# Reshaping an antibody Fv against a TIGR04540 family protein

The target is a bacterial TIGR04540 family protein: MNILKNPTTVKLLAAQLILACDAYISMKISEKQFKDLIFHYASYHGTKLFSHNGINPTVINRIGKKRLELVNIMLQGFQYKL

The starting Fv, numbered sequentially along each chain, is: VH: QVQLQESGPGLVKPSETLSLTCTVSGFSITSSPWHWVRQAPGKGLEWLGVIFSSGFPFYNTPFTSRLTISVDTSKNQFSLKLSSVTAADTAVYYCARATPGYFNHWGQGTLVTVSS VL: EIVLTQSPDFQSVTPKEKVTITCRASQSVDSKLHWYQQKPDQSPKLLIKHASELESGIPSRFSGSGSGTDFTLTINSLEAEDAATYYCQQAESPQITFGQGTKLEIK

Predicted starting complex, target first:
Amino acid sequence: MNILKNPTTVKLLAAQLILACDAYISMKISEKQFKDLIFHYASYHGTKLFSHNGINPTVINRIGKKRLELVNIMLQGFQYKL
Amino acid sequence: QVQLQESGPGLVKPSETLSLTCTVSGFSITSSPWHWVRQAPGKGLEWLGVIFSSGFPFYNTPFTSRLTISVDTSKNQFSLKLSSVTAADTAVYYCARATPGYFNHWGQGTLVTVSS
Amino acid sequence: EIVLTQSPDFQSVTPKEKVTITCRASQSVDSKLHWYQQKPDQSPKLLIKHASELESGIPSRFSGSGSGTDFTLTINSLEAEDAATYYCQQAESPQITFGQGTKLEIK
Repeated sequence: MNILKNPTTVKLLAAQLILACDAYISMKISEKQFKDLIFHYASYHGTKLFSHNGINPTVINRIGKKRLELVNIMLQGFQYKL
Repeated sequence: QVQLQESGPGLVKPSETLSLTCTVSGFSITSSPWHWVRQAPGKGLEWLGVIFSSGFPFYNTPFTSRLTISVDTSKNQFSLKLSSVTAADTAVYYCARATPGYFNHWGQGTLVTVSS
Repeated sequence: EIVLTQSPDFQSVTPKEKVTITCRASQSVDSKLHWYQQKPDQSPKLLIKHASELESGIPSRFSGSGSGTDFTLTINSLEAEDAATYYCQQAESPQITFGQGTKLEIK
């Protein structure tokens, strides 16, 4: 599984979210692995993942509605610490 | 030992909603993804969708507008609803457990006939 | 969508003979291909997982091989009880698909 942990652009982050979501759905990664990765993106790449009041619209457009639903489910319990 | 049992009406009228429940014993519903698979008489197996322990459902593309899979953790059950059925939806419906990616536990299957 | 095409669709075979069933994927599924046996009026039963791993409790006369796009299920020394329909299944894609099935009958 070749998922970048520290994507440098919004486009690259969205590409990693697609790979991670699809890996979870195909049961190639565990729910713990997936949630840890999403929390990592939220913690260390929040400026790319989020916009003013939610998930960055550029990310939403690139990953689509079903993957957005999954990302939001995984973000349950995330506390923004910065 | 994991056991799965499908239940629900065996006859559904065209245009109505097919509704089935799978009762799981020997395993917690929250510990695994759960699937629905069907088989039209004399035909092959067709995967319908999955619900993950996270509550996320994922459906086979042709069914995305008609299919709902949900879980009831208090009853250790998961359910299928398929709306706007036609004769093409007549099949044996199986619930199944897949981990990782192969189906190692299956229910008995229940025949649902769509007829007037 | 990954299409799995099995061959043959149907085969009538004599007990004790070797039987080979193939499954071809429209694109690579690596080793994420699984084989099932289904007898009339029964649920499918897992035989082989991950292309070549025999499921616990399955007779050693069953074996699987292949990777990528071309896969084979082999039954060495067929038994009468092996009369059934056999399916391959992939989970490399999130959209799980099955082959169309191969029906074996015993002469």

All structures and binding outcomes described here are computed, not measured in experiments.

## CDR-H2 and the neighboring loops

The first variant, heavy-chain Phe52→Val with Ser53→Gly, is expected to be a weaker binder than the starting Fv, which remains the parent sequence. In CDR-H2, Phe52 rests against target Tyr24 and Ile25, while Ser53 hydrogen-bonds to target Glu31. The variant cannot be placed reliably, but valine's shorter reach and glycine's lack of a side chain could both matter.

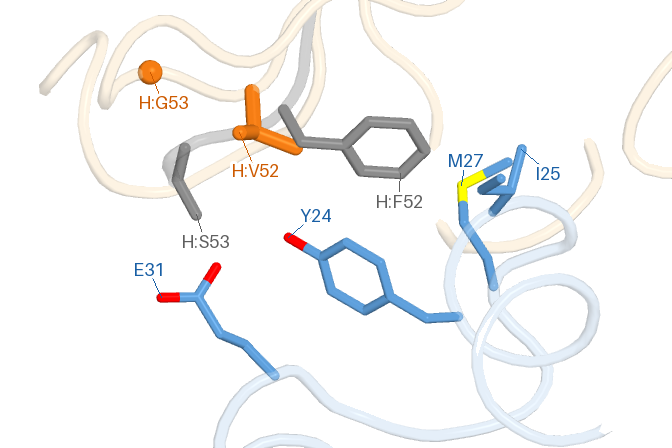
Heavy-chain Phe52→Val and Ser53→Gly are overlaid on the parent pose near target Tyr24, Ile25 and Glu31, with old side chains gray, new ones orange and target residues blue. Here and below, any dashes link polar atoms that lie close in one sampled model; some don't hold up in repeat predictions, and the text doesn't count them.

Heavy-chain Phe52→Asp with Phe58→Ile is also expected to give a weaker binder. Both original rings touch target Ile25. No dependable binding mode emerges, though bringing a charge to this greasy patch while shrinking a neighbor is plausibly costly.

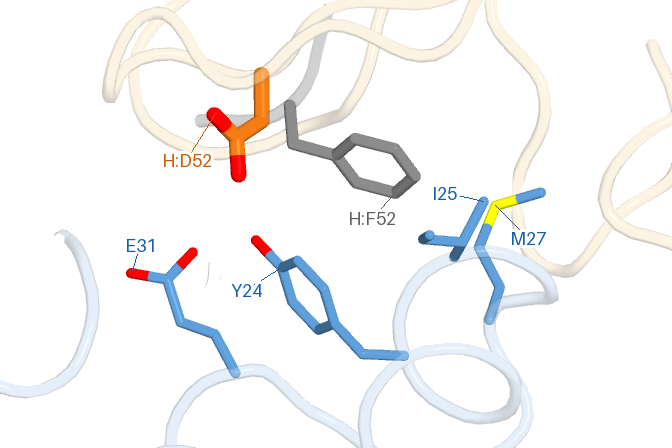
Heavy-chain Phe52→Asp is overlaid on the parent pose beside target Tyr24, Ile25 and Met27.

Pairing heavy-chain Phe52→Ile with light-chain Ser93→Thr yields a predicted weaker binder. Ser93, in CDR-L3, only grazes target Ser26, and the new contacts are uncertain. Isoleucine is hydrophobic, but its branched shape may be a poor substitute for a flat ring.

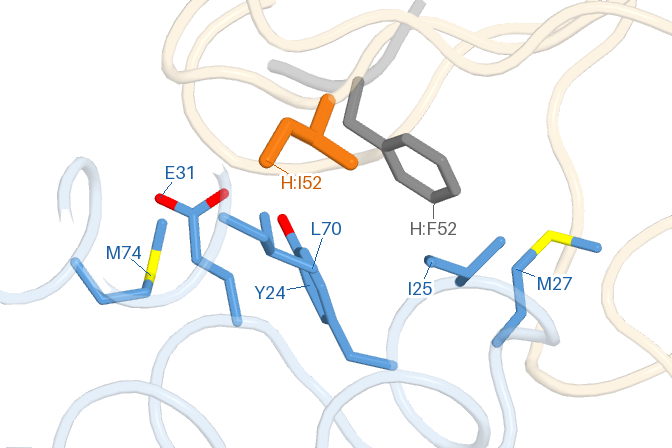
Heavy-chain Phe52→Ile appears with target Tyr24, Ile25 and Met27.

With heavy-chain Ser54→Trp and Gly101→Trp, the Fv is expected to be a weaker binder. Ser54 hydrogen-bonds to target Tyr24 and, through a backbone contact, Glu31, while Gly101 in CDR-H3 brushes target Met27. The bulky tryptophans may not fit, though the variant's placement is too uncertain to tell.

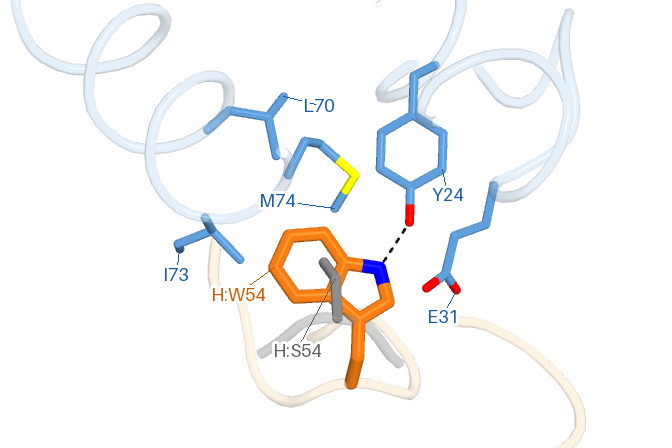
Heavy-chain Ser54→Trp is shown near target Tyr24, Glu31 and Ile73.

Light-chain Ile96→Gln is expected to bind about as well as the parent sequence and is not kept. This CDR-L3 position goes from no stable contact to a faint one with target Met27, probably too peripheral for the added polarity to matter.

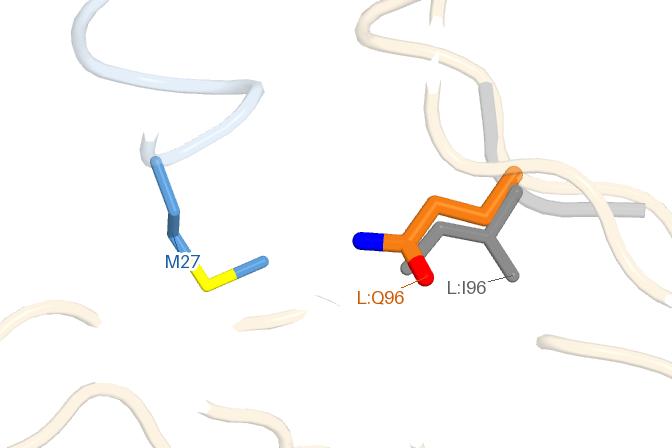
Light-chain Ile96→Gln appears with target Met27.

Heavy-chain Phe52→His with light-chain Lys32→His is expected to make a weaker binder. In the parent, Lys32 of CDR-L1 lies against target Lys28, but the variant has no trustworthy model. Histidine keeps a ring at heavy-chain 52, yet may be too small and polar for target Tyr24 and Ile25.

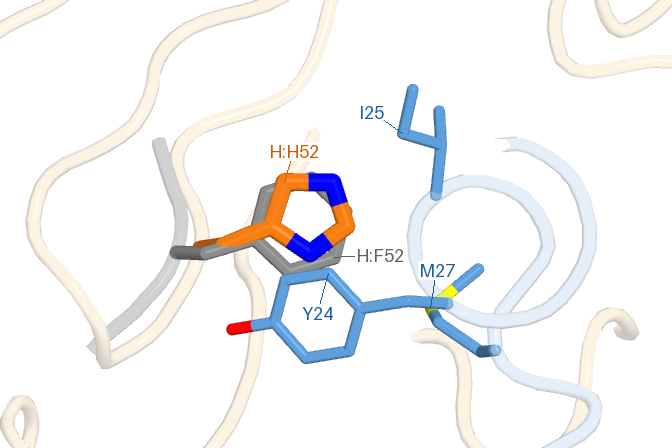
Heavy-chain Phe52→His is drawn beside target Tyr24, Ile25 and Met27.

Heavy-chain Phe58→Tyr with Gly101→Thr is expected to make a stronger binder, and both substitutions enter the parent sequence. Tyr58 preserves the packing against target Ile25, and Thr101 still only skims target Met27. Elsewhere, heavy-chain Phe52 gains contact with that methionine, while target Lys28 loses its backbone hydrogen bond with light-chain Glu92 and sits near the like charge of light-chain Lys32. These mixed changes do not clearly explain the gain.

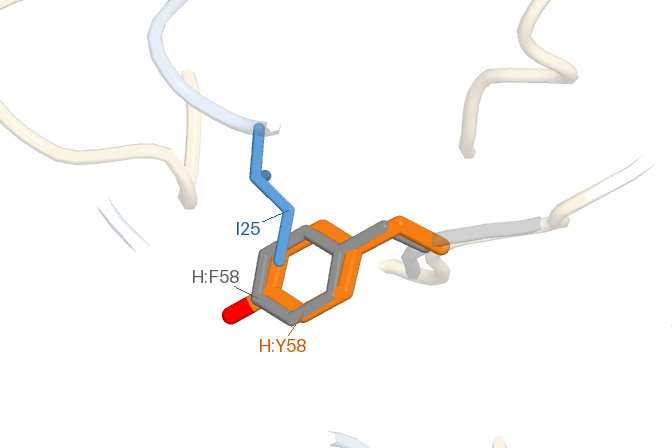
Heavy-chain Phe58→Tyr is shown with target Ile25.

## The target helix around Lys66

The variant carrying heavy-chain Phe56→Ile and Thr101→Tyr is expected to be a much weaker binder. Phe56 in CDR-H2 spans target Ile25 and the helical residues Glu69, Leu70 and Ile73. Isoleucine may cover too little of this surface, or tyrosine may crowd target Met27. No reliable structure separates these possibilities.

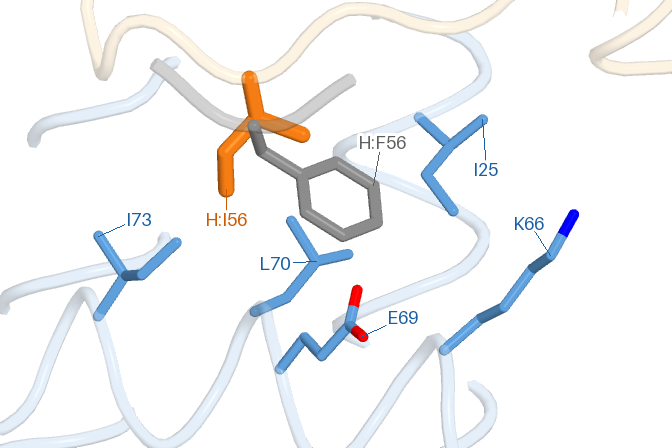
Heavy-chain Phe56→Ile appears among target Ile25, Lys66, Glu69, Leu70 and Ile73.

Heavy-chain Pro57→Thr alone gives a predicted stronger binder and is carried forward. Proline makes only glancing contact with target Lys66 and Glu69, whereas threonine forms a backbone hydrogen bond with Lys66. Removing proline's rigid ring may let the Fv settle differently. Consistent with this, light-chain Glu92 gains backbone hydrogen bonds with target Ser26 and Lys28, and light-chain Pro94 reaches target Asp22. Meanwhile, heavy-chain Ser53 and Ser54 give up their respective hydrogen bonds to target Glu31 and Tyr24.

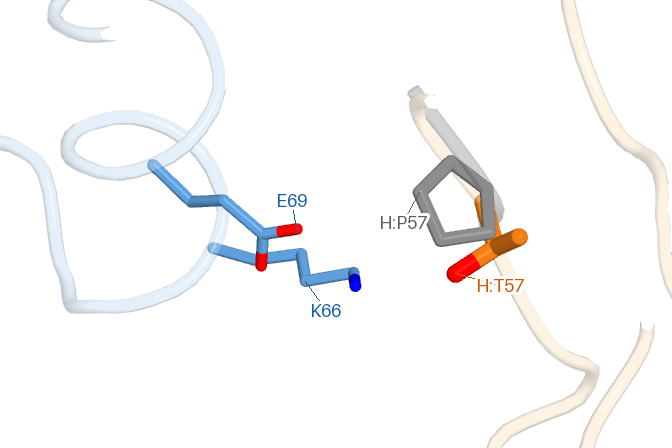
Heavy-chain Pro57→Thr is shown beside target Lys66 and Glu69.

## The target surface from Asp22 to Glu31

Combining light-chain Glu92→Tyr and Ile96→Gln is expected to produce a stronger binder, which becomes the parent sequence. Position 92 trades its salt bridge with target Lys28 for packing, keeping the backbone hydrogen bond to that lysine but losing the one to target Ser26. Gln96 makes no lasting contact and changed little on its own earlier, so tyrosine is the likelier contributor. Lysine's long hydrocarbon stem offers a good surface for a ring.

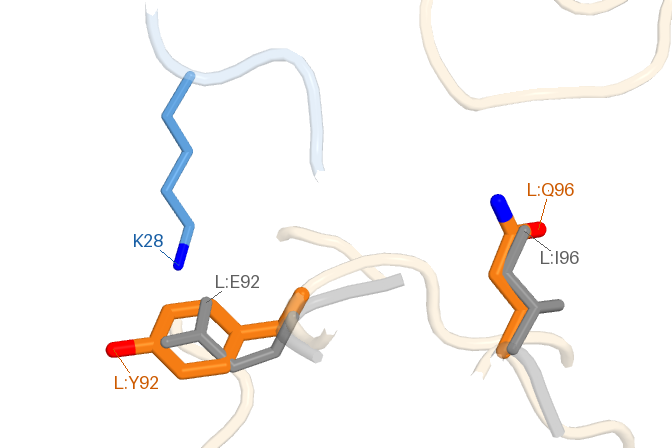
Light-chain Glu92→Tyr and Ile96→Gln appear with target Lys28.

Heavy-chain Tyr58→Ser with light-chain Pro94→Arg is expected to leave a much weaker binder. Tyr58 leans on target Ile25 and Lys66, and Pro94 on target Asp22 and Ile25. The new arrangement is unresolved, but a small polar residue and a long charged one probably cover that isoleucine poorly.

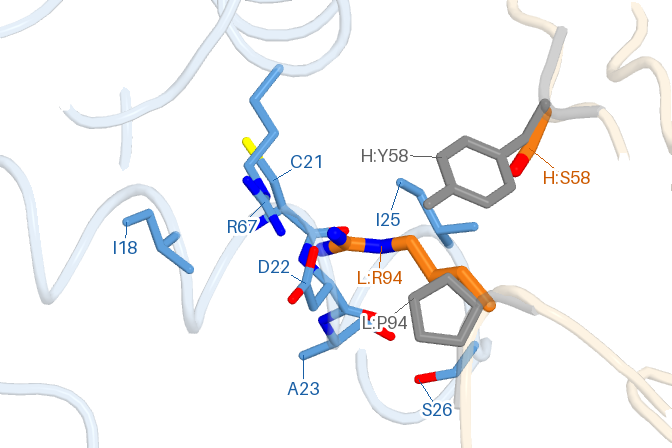
Light-chain Pro94→Arg and heavy-chain Tyr58→Ser are overlaid on the parent pose near target Asp22, Ile25 and Ser26.

For heavy-chain Phe56→Thr with Thr57→Asn, the expectation is again a much weaker binder, with no convincing placement. The substitutions remove the ring that bridges target Ile25 and the Lys66 helix, and may disturb the hydrogen bonds from Thr57 to target Lys66. Either could be responsible.

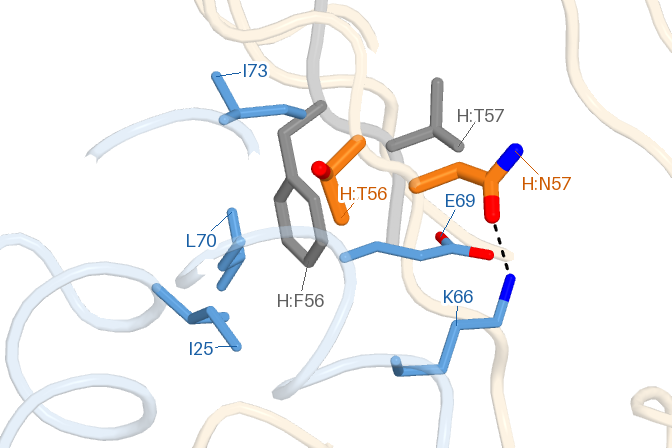
Heavy-chain Phe56→Thr and Thr57→Asn are drawn with target Ile25, Lys66, Glu69, Leu70 and Ile73.

Heavy-chain Pro33→Trp with the light-chain reversion Tyr92→Glu gives a predicted far weaker binder. Trp33 in CDR-H1 touches target Met27, as proline does. Glu92 recovers its salt bridge with target Lys28 but lacks tyrosine's packing and backbone hydrogen bond. Heavy-chain Ser53 and Ser54 regain their hydrogen bonds, while heavy-chain Thr57 loses one to target Lys66 and light-chain Pro94 leaves target Asp22. The restored polar contacts apparently do not offset the altered fit.

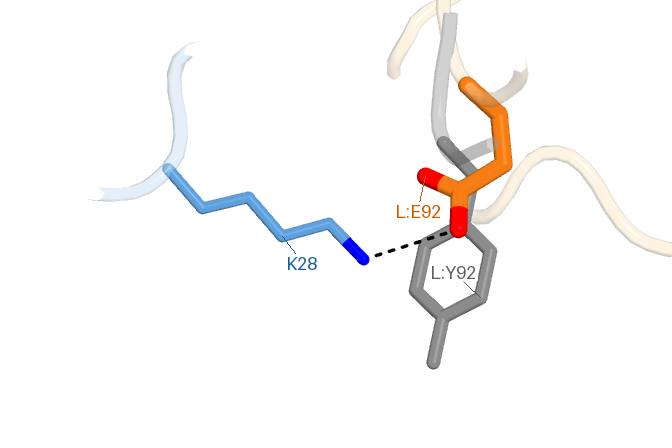
Light-chain Tyr92→Glu is shown with target Lys28.

The next variant, heavy-chain Phe52→Tyr with Tyr58→Arg, is expected to be a much weaker binder. Phe52 nestles among target Tyr24, Ile25 and Met27, where even an added hydroxyl may be unwelcome. Arginine replaces a ring with a positive charge near target Lys66. Without a dependable model, both explanations are tentative.

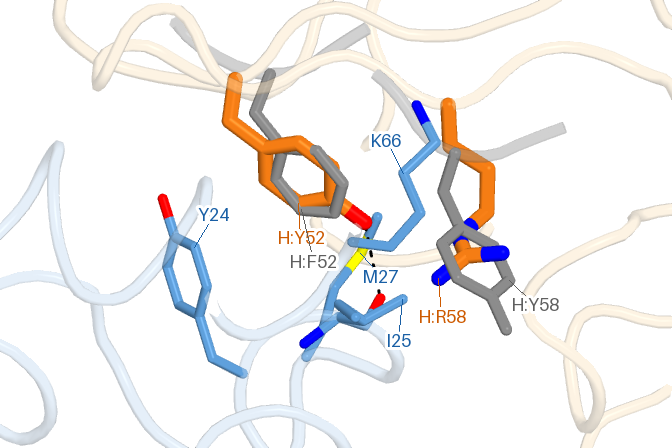
Heavy-chain Phe52→Tyr and Tyr58→Arg appear near target Tyr24, Ile25, Met27 and Lys66.

Heavy-chain Ser53→His with light-chain Ala91→Leu leaves predicted binding essentially unchanged, so the parent sequence stays. His53 turns a faint contact with target Glu31 into packing and a hydrogen bond, while Leu91, like alanine, just skirts target Ser26. A new hydrogen bond may earn little when it replaces bonds to water.

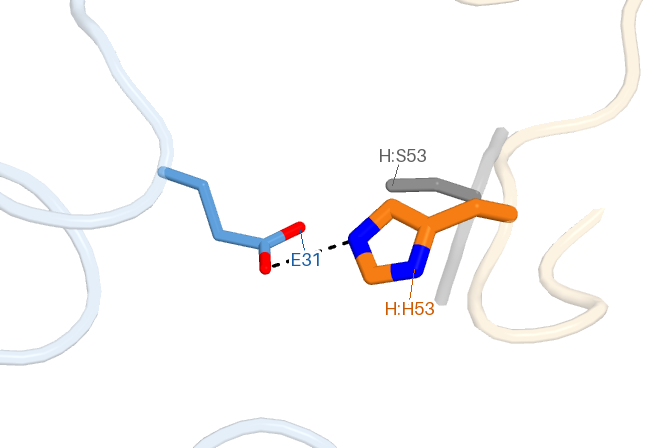
Heavy-chain Ser53→His is drawn beside target Glu31.

With heavy-chain Ser54→Ala and Tyr58→Asn, a much weaker binder is expected. By now Ser54 only brushes target Tyr24, Glu31 and Ile73. Losing the Tyr58 ring from target Ile25 and Lys66 therefore seems the likelier cause, although the new contacts are unknown and neither substitution is tested alone.

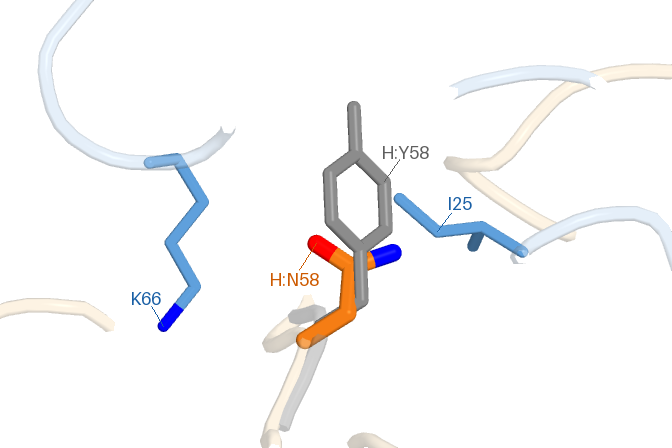
Heavy-chain Tyr58→Asn appears with target Ile25 and Lys66.

## CDR-H3 and CDR-L1 at the target loop

Heavy-chain Pro100→Asp with light-chain Lys32→Tyr is expected to give a stronger binder, and both are kept. Lys32 has no stable contact in this parent, whereas Tyr32 lies along target Lys28 and removes a potentially repulsive charge. Asp100 largely withdraws from target Met27, but heavy-chain His35, Ala98 and Thr101 close around it. Together these gains appear to outweigh a hydrogen bond lost between heavy-chain Thr57 and target Lys66.

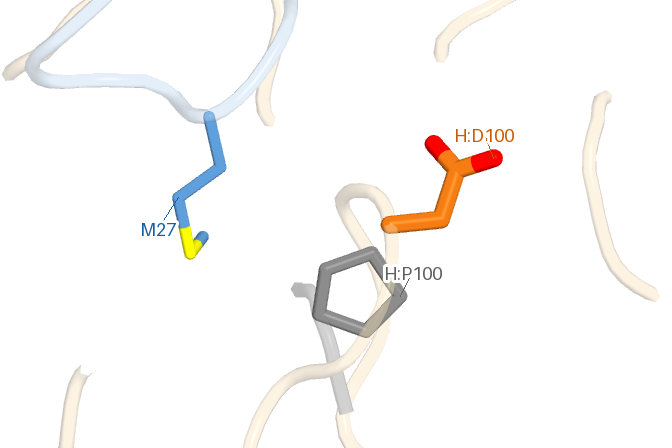
Heavy-chain Pro100→Asp is shown with target Met27.

## The whole interface

This last variant is the best design overall: VH: QVQLQESGPGLVKPSETLSLTCTVSGFSITSSPWHWVRQAPGKGLEWLGVIFSSGFTYYNTPFTSRLTISVDTSKNQFSLKLSSVTAADTAVYYCARATDTYFNHWGQGTLVTVSS VL: EIVLTQSPDFQSVTPKEKVTITCRASQSVDSYLHWYQQKPDQSPKLLIKHASELESGIPSRFSGSGSGTDFTLTINSLEAEDAATYYCQQAYSPQQTFGQGTKLEIK

It carries heavy-chain Pro57→Thr, Phe58→Tyr, Pro100→Asp and Gly101→Thr, with light-chain Lys32→Tyr, Glu92→Tyr and Ile96→Gln. Its interface is confidently modelled, and it is expected to be a much stronger binder than the starting Fv.

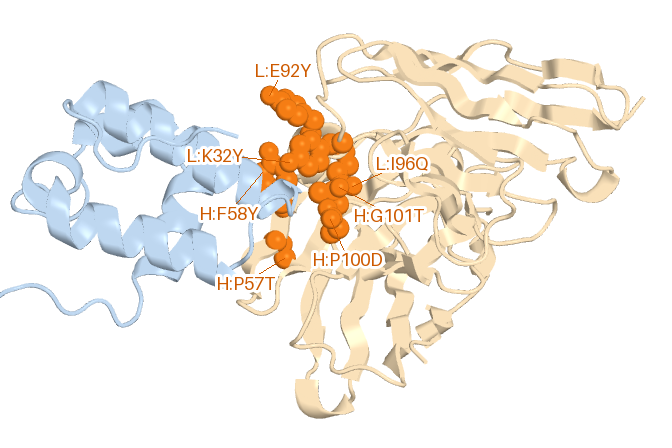
The final complex shows the target in pale blue and the Fv in pale orange, with side chains that differ from the start as orange spheres.

The predictions favor aromatic cover around target Ile25, supplied by heavy-chain Phe52, Phe56 and Tyr58 and flanked by light-chain Pro94. Phe56 also reaches the target's Lys66 helix, where threonine is preferred over proline at heavy-chain 57. On the target loop, Met27 suits a snug pocket of heavy-chain Pro33, His35, Ala98 and Thr101, and Lys28 suits tyrosines at light-chain 32 and 92.

The predictions disfavor variants that replace the CDR-H2 rings with smaller or charged residues, or that put large rings at heavy-chain 33, 54 or 101, although all of this evidence comes from paired substitutions. Extra hydrogen bonds to target Glu31 bring no evident benefit, so close packing around target Ile25, Met27 and Lys28 appears to be the priority.